Researcher: The target is the MoaD-related C-terminal domain of a molybdopterin cofactor biosynthesis protein from Candidatus Chloroploca: MNTINFDEPIRAVPLWLLRAYLEELGGTLEGDYAVRGTDWYAYLTQLHDYEVGSLRIGQVYIAFEGDTNALQPIRDGLTVKLQTRGGG

The starting design is a 92-residue minibinder: PFLSKKEEEERLRGRAKDIIVLVLFKNEESVLAEYRKDPEKAVNKFLATVAEILLKNAKNPEYRKIFEFYQKNIDEEKSFLEELIKELLKQQ

Backbone model:
């Protein structure tokens, strides 16, 4: 089981799925690139693809803002969803 | 704002491919090792693993839609997976 470092971009997980995961954790979608919770906010940035030959791997960076106590369960929950891939 | 049936299918086609890429990238070493030993078995096992992940999360309506599309179009998913594996093997 891998530890997720949110200070780095998340590879191979599409933007739509990251938005869905944050919504499942209690967030409300604000346009295509932000999710707002009660005491937290996540802004998602689609970065340049990581390339392996002709294979293109998406990279998304998540900037979290807000109350530290509110963010901890969000980061923990997102880590679980990312590690299981099935989420939920 | 509403998608036609064809546009909805294209959306789900893209998302099914996204899931294949995600699962393959996270399991690249093992999938390639299995593929070298028995390509057909490795491909079938991978496709079943993706189906299981989608079905396990089908309480979410989007995962259910992706699962249904994936199962209906399994030959297309298989072809896409084999293309990806071929590309990864070229990089070895």
């Amino acid at each position: 089981m891998n530890t997720i470092n949110f200070d780095e971009p998340i590879r191979a997980v599409p933007l739509w799925l990251l938005r869905a995961y944050l919504e499942e954790l209690g967030g409300t979608l604000e346009g295509d690139y932000a999710v707002r919770g009660t005491d937290w906010y996540a802004y998602l940035t689609q970065l340049h693809d990581y390339e392996v030959g002709s294979l293109r791997i998406g990279q998304v960076y998540i900037a979290f803002e807000g109350d530290t106590n509110a963010l901890q369960p969000i980061r923990d929950g997102l880590t679980v969803k990312l590690q299981t891939r099935g989420g939920g | 704002p509403f998608l036609s049936k064809k546009e909805e299918e294209e959306r789900l086609r893209g998302r099914a491919k996204d899931i294949i890429v995600l699962v393959l990238f996270k399991n690249e070493e093992s999938v390639l090792a299995e593929y070298r030993k028995d390509p057909e078995k490795a491909v079938n096992k991978f496709l079943a693993t993706v189906a299981e992940i989608l079905l396990k999360n089908a309480k979410n309506p989007e995962y259910r839609k992706i699962f249904e599309f994936y199962q209906k179009n399994i030959d297309e998913e298989k072809s896409f997976l084999e293309e990806l594996i071929k590309e990864l093997l070229k990089q070895q």

Where do they meet?

Modeller: The site covers the target's Ala12–Pro14 loop, the helix carrying Trp16, the Val52–Ile57 stretch and the tail around Arg85. All structures and binding outcomes here are computed, not measured. Each trial is compared with the template, the best design so far.

Researcher: Binder Ile19, in helix 1, packs on target Trp16. Is isoleucine 19 to threonine worth keeping?

Modeller: No, predicted binding declines, and no reliable pose emerges. Smaller, polar threonine probably covers the tryptophan ring poorly.

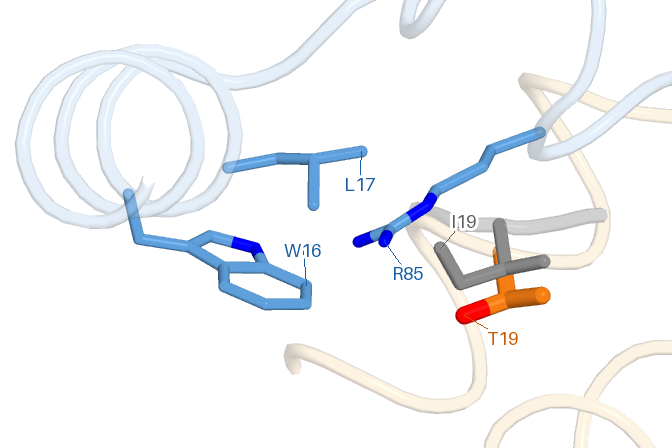
Isoleucine 19 to threonine near target Trp16, with the old side chain gray, the new one orange and target residues blue. Each close-up shows one of several predicted models, with close polar atoms joined by dashes; the text counts only contacts that most of the models share.

Researcher: Suppose we introduce asparagine 57 to tyrosine, asparagine 60 to histidine, leucine 84 to isoleucine and glutamate 87 to tryptophan. The asparagines make little contact. The other two pack on target Leu55, and the glutamate hydrogen-bonds to target Ser54. What happens?

Modeller: Binding is expected to weaken greatly, and the pose is uncertain. Losing the serine bonds may contribute, but no substitution is isolated.

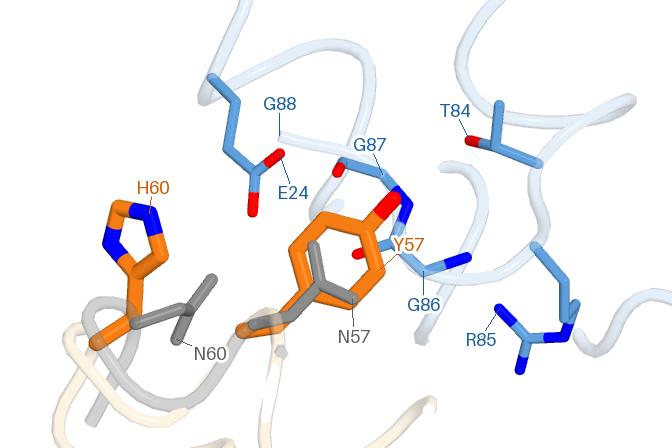
Asparagine 57 to tyrosine and asparagine 60 to histidine, overlaid on the template's pose near target Glu24 and Arg85.

Researcher: Take isoleucine 19 to phenylalanine, leucine 22 to aspartate, phenylalanine 25 to glutamate and glutamine 91 to glutamate. The originals touch target Trp16, Ala12/Val13, Arg11/Ala12 and Val52/Gly53, respectively. Does that improve or spoil binding?

Modeller: It spoils predicted binding badly, leaving no dependable pose. Charges against a largely nonpolar surface are a plausible cause.

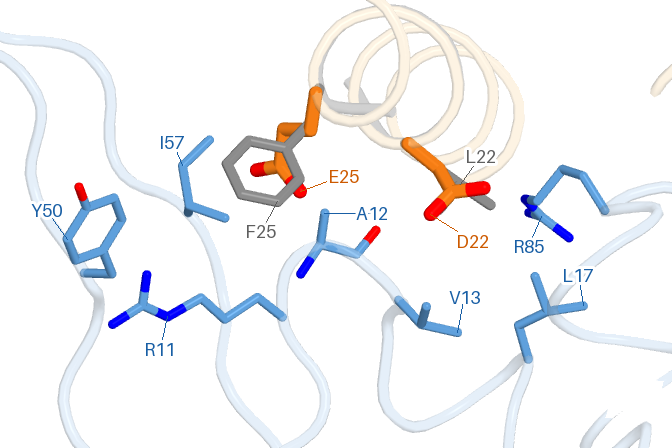
Leucine 22 to aspartate and phenylalanine 25 to glutamate, overlaid on the template's pose near target Arg11, Ala12 and Val13.

Researcher: Binder Tyr63, in helix 3, packs on target Leu17 and hydrogen-bonds to target Tyr21, while binder Ile66 touches Trp16. Any penalty from leucine 22 to glutamine, tyrosine 63 to leucine, isoleucine 66 to methionine and glutamate 87 to leucine?

Modeller: Yes, a large predicted penalty, with the placement unresolved. Two hydrogen-bonding side chains disappear, though the blame can't be divided.

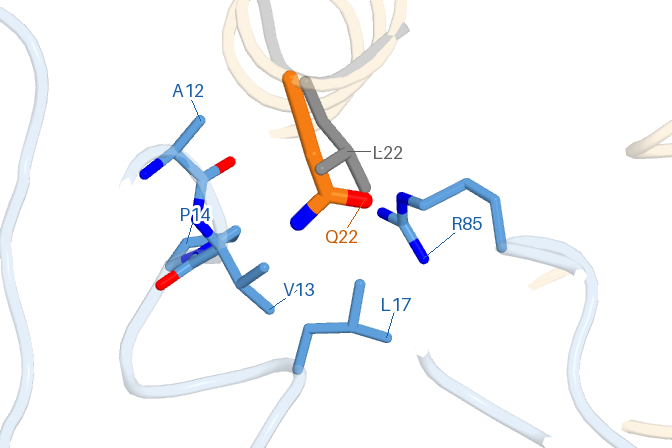
Leucine 22 to glutamine, overlaid on the template's pose near target Ala12 and Val13.

Researcher: Binder Arg15 packs on target Trp16, and binder Val23 has no steady contact. Would arginine 15 to tyrosine, valine 23 to alanine, phenylalanine 25 to threonine and glutamate 87 to isoleucine be worth adopting?

Modeller: No, computed binding falls sharply, without a trustworthy pose. Reduced packing on the target's Ala12 loop and lost Ser54 bonds could both matter.

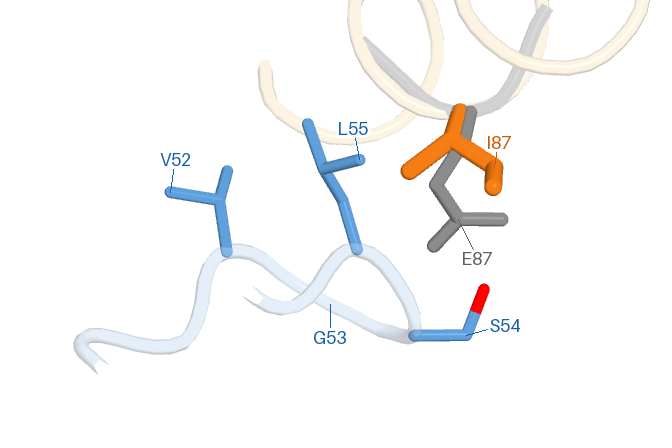
Glutamate 87 to isoleucine, overlaid on the template's pose near target Ser54 and Leu55.

Researcher: Binder Leu88 packs on target Leu55. Suppose we combine arginine 15 to tyrosine, isoleucine 19 to asparagine, asparagine 60 to lysine and leucine 88 to valine?

Modeller: Predicted binding weakens greatly, and the pose is again uncertain. Two partners of target Trp16 change together, perhaps disrupting its packing.

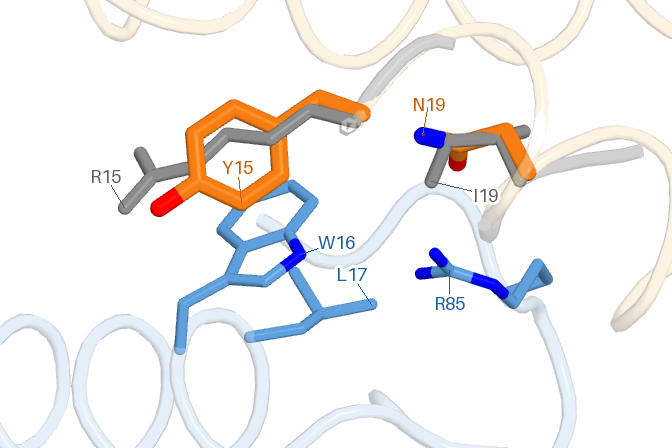
Isoleucine 19 to asparagine and arginine 15 to tyrosine, overlaid on the template's pose near target Trp16.

Researcher: Binder Asp18, in helix 1, packs on target Pro14 and hydrogen-bonds to Trp16. Does aspartate 18 to glutamate help or hurt?

Modeller: It hurts in the prediction, and no firm pose results. The charge is unchanged, so length may matter.

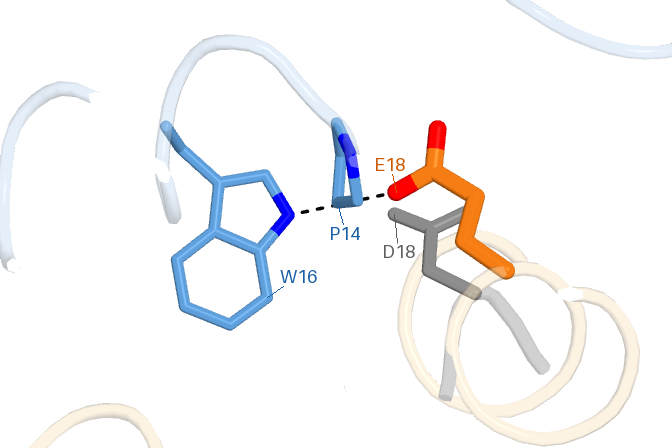
Aspartate 18 to glutamate beside target Pro14 and Trp16.

Researcher: Binder Asn57, in helix 2, has no steady contact. Any penalty from asparagine 57 to histidine?

Modeller: None predicted, and no bonus either, so the template stays. Histidine packs on target Arg85, but binder Tyr63 loses target Leu17, possibly cancelling the gain.

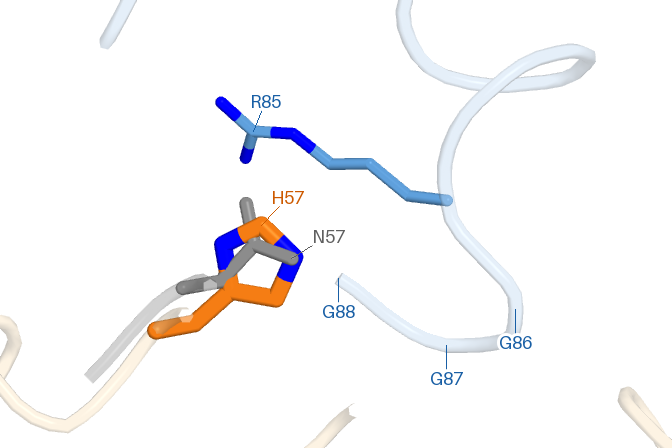
Asparagine 57 to histidine beside target Arg85.

Researcher: Are arginine 15 to valine, isoleucine 19 to leucine, tyrosine 63 to isoleucine and glutamine 91 to leucine worth keeping? The originals touch target Trp16, Leu17, Tyr21, Val52 and Gly53.

Modeller: No, modelled binding drops steeply, with no credible pose. Several contacts change at once, so the cause is unclear.

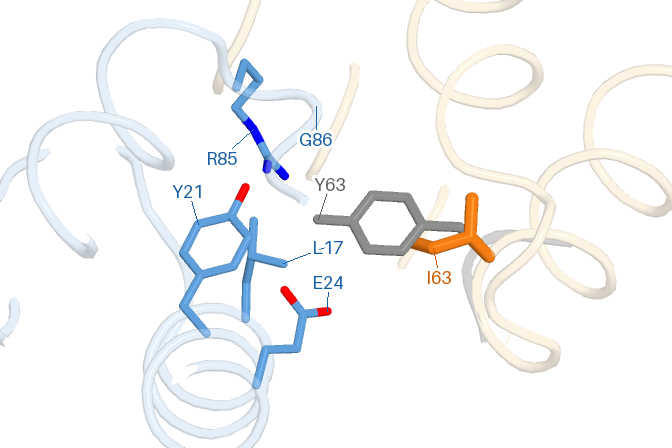
Tyrosine 63 to isoleucine, overlaid on the template's pose near target Leu17 and Tyr21.

Researcher: Binder Leu22, in helix 1, packs on target Ala12 and Val13. Suppose we introduce leucine 22 to methionine?

Modeller: Binding is predicted to improve, and this becomes the template. Methionine keeps both contacts and adds target Leu17, Gly86 and Gly87. Its longer, flexible, nonpolar chain probably fills the space better.

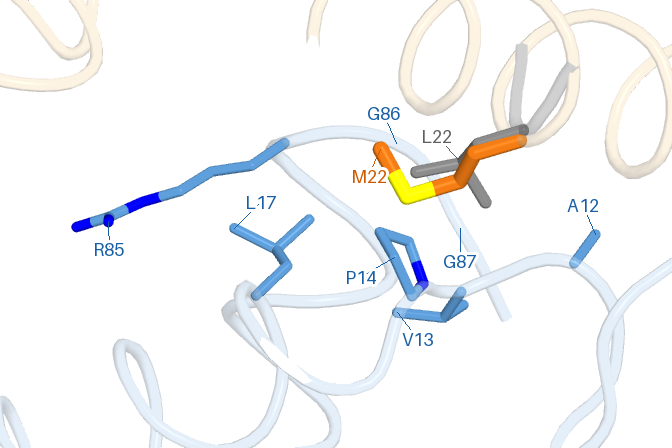
Leucine 22 to methionine among target Ala12, Val13, Leu17, Gly86 and Gly87.

Researcher: Binder Ile53, in helix 2, packs on target Arg85. Does isoleucine 53 to aspartate improve or spoil binding?

Modeller: It improves predicted binding greatly and is carried forward. Aspartate hydrogen-bonds to the backbone of target Gly86. Binder Lys26 and Asn27 also bond to the tail's backbone, and binder Val23 packs on Gly86, although binder Met22 loses Ala12. Glycines leave their backbone accessible, which probably suits polar partners, as may the positive arginine next door.

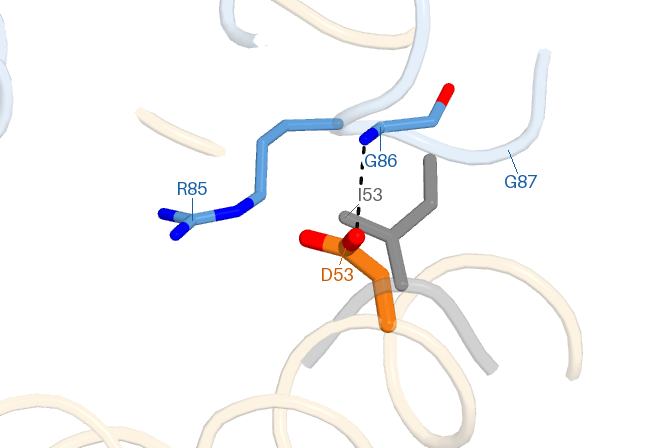
Isoleucine 53 to aspartate beside target Arg85 and Gly86.

Researcher: Binder Asp18 still contacts target Pro14 and Trp16. Any penalty from aspartate 18 to glutamate on this template?

Modeller: Yes, a large predicted one. Glutamate keeps the same packing and hydrogen bond, so the contacts don't explain it.

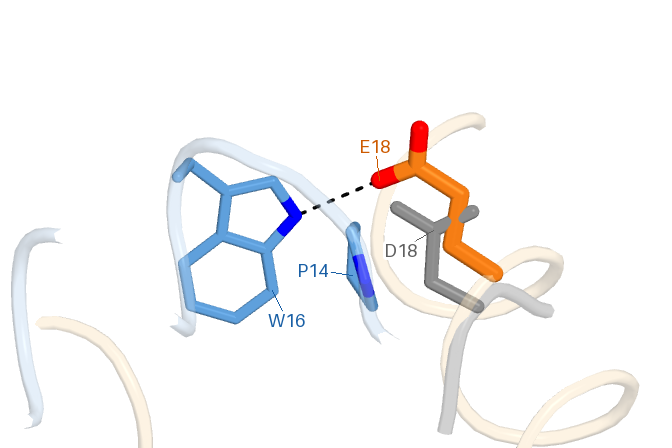
Aspartate 18 to glutamate near target Pro14 and Trp16.

Researcher: Consider isoleucine 19 to leucine, valine 21 to isoleucine, lysine 78 to arginine and glutamine 91 to histidine. Binder Ile19 packs on target Trp16, Val21 grazes Ala12 and Ile57, Lys78 has no steady contact, and Gln91 touches Val52. Worth keeping?

Modeller: Yes, computed binding improves, and all four enter the template. Leucine retains Trp16, positions 21 and 78 gain nothing, and histidine packs on target Gly53. Binder Met22 regains Ala12, Asp53 packs on Arg85, and Tyr63 trades a hydrogen bond with target Arg85 for one with Glu24. Binder Asn27 loses its backbone bond. No single substitution can take the credit.

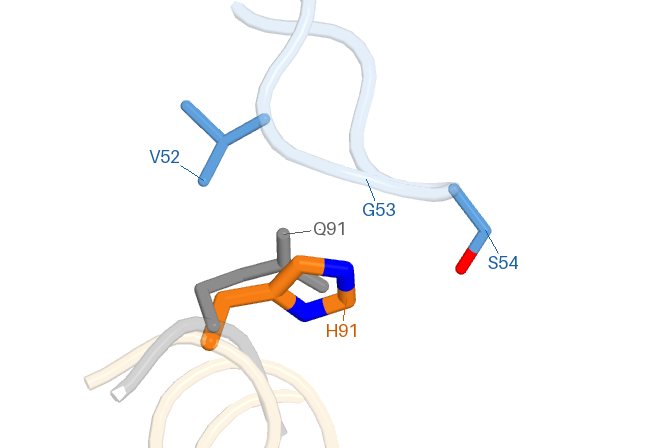
Glutamine 91 to histidine beside target Val52 and Gly53.

Researcher: Binder Arg15 packs on target Trp16 but lies near target Arg19, a like charge. Suppose we introduce arginine 15 to valine?

Modeller: Predicted binding weakens greatly, and the pose becomes unreliable. Covering the tryptophan with a long side chain probably outweighs any repulsion.

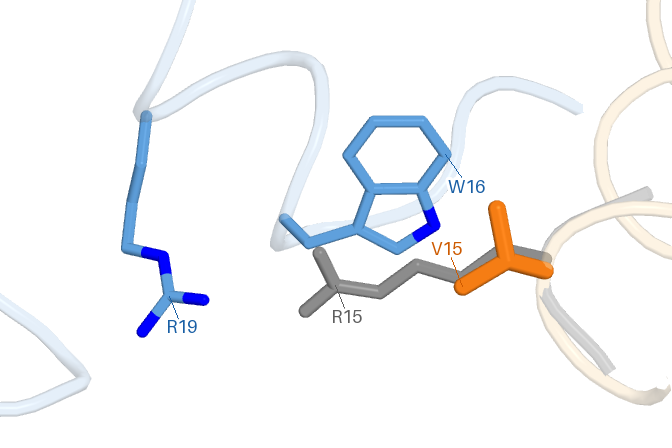
Arginine 15 to valine near target Trp16 and Arg19.

Researcher: Binder Asp53 now forms a salt bridge with target Arg85 and bonds to the Gly86 backbone. Does aspartate 53 to lysine help or hurt?

Modeller: It hurts severely in the prediction. Lysine only brushes target Thr84 and Arg85. Binder Met22 gains the tail glycines, but Val23, Lys26 and Tyr63 each lose a contact. Repulsion replacing attraction is the likely reason.

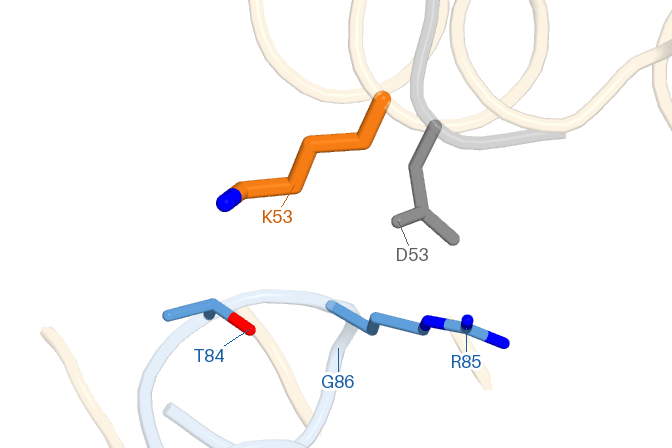
Aspartate 53 to lysine near target Thr84, Arg85 and Gly86.

Researcher: Any penalty from aspartate 18 to lysine, at the contact with target Pro14 and Trp16?

Modeller: Yes, a heavy predicted penalty, with no settled pose. Lysine can't accept the tryptophan's hydrogen bond and, like glutamate, may be too long.

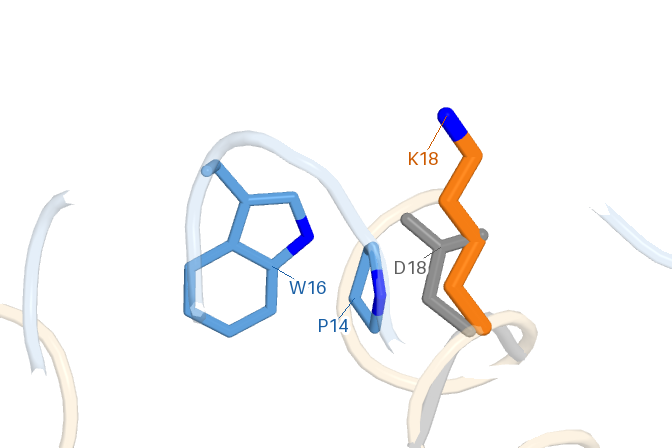
Aspartate 18 to lysine, overlaid on the template's pose near target Pro14 and Trp16.

Researcher: Are isoleucine 21 to lysine, phenylalanine 25 to valine, glutamate 87 to lysine and leucine 88 to phenylalanine worth adopting? The first two lie by target Ala12, the others pack on Leu55, and the glutamate bonds to Ser54.

Modeller: No, predicted binding declines. Binder Lys21 bonds to the backbone of target Arg56, Val25 adds target Ile57, and the Leu55 packing survives. Binder Asn60 and His91 also gain contacts. Both Ser54 hydrogen bonds vanish, however, which may outweigh those gains.

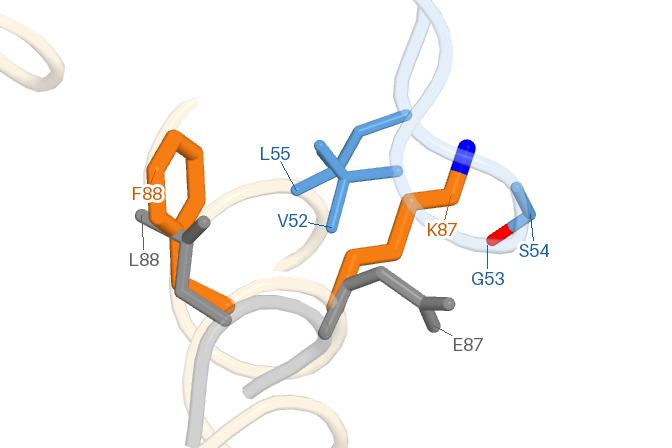
Glutamate 87 to lysine and leucine 88 to phenylalanine beside target Ser54 and Leu55.

Researcher: Which design is best overall?

Modeller: The one carrying Leu19, Ile21, Met22, Asp53, Arg78 and His91, predicted to bind far better than the start, with a confidently modelled interface: PFLSKKEEEERLRGRAKDLIIMVLFKNEESVLAEYRKDPEKAVNKFLATVAEDLLKNAKNPEYRKIFEFYQKNIDEERSFLEELIKELLKHQ

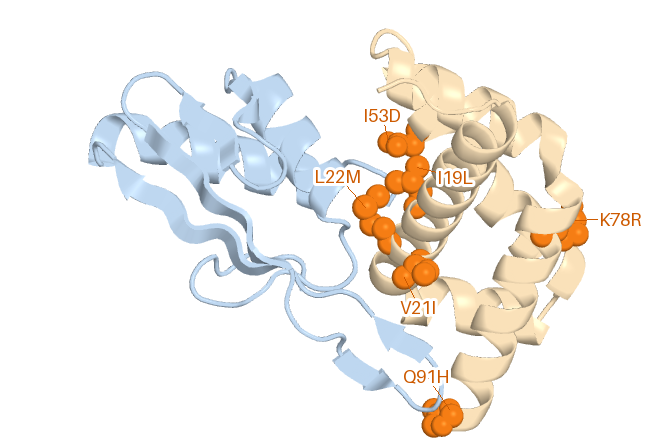
The final complex, with the target pale blue, the binder pale orange and side chains differing from the start as orange spheres.

Researcher: What does this target want from a binder?

Modeller: Around target Trp16, the predictions favor binder Arg15, the short Asp18 and a nonpolar leucine or isoleucine at 19. They favor methionine at 22 against target Ala12, Val13 and Leu17. At the Arg85 tail they favor aspartate at 53, the largest single gain, with binder Lys26 bonding to the backbone.

Binder Phe25, Tyr63, Ile66, Glu87 and Leu88 supply further packing and hydrogen bonds, though they change only in groups, so their individual value is less certain. The predictions argue against valine at 15, longer side chains at 18, a small polar residue at 19 and positive charge at 53.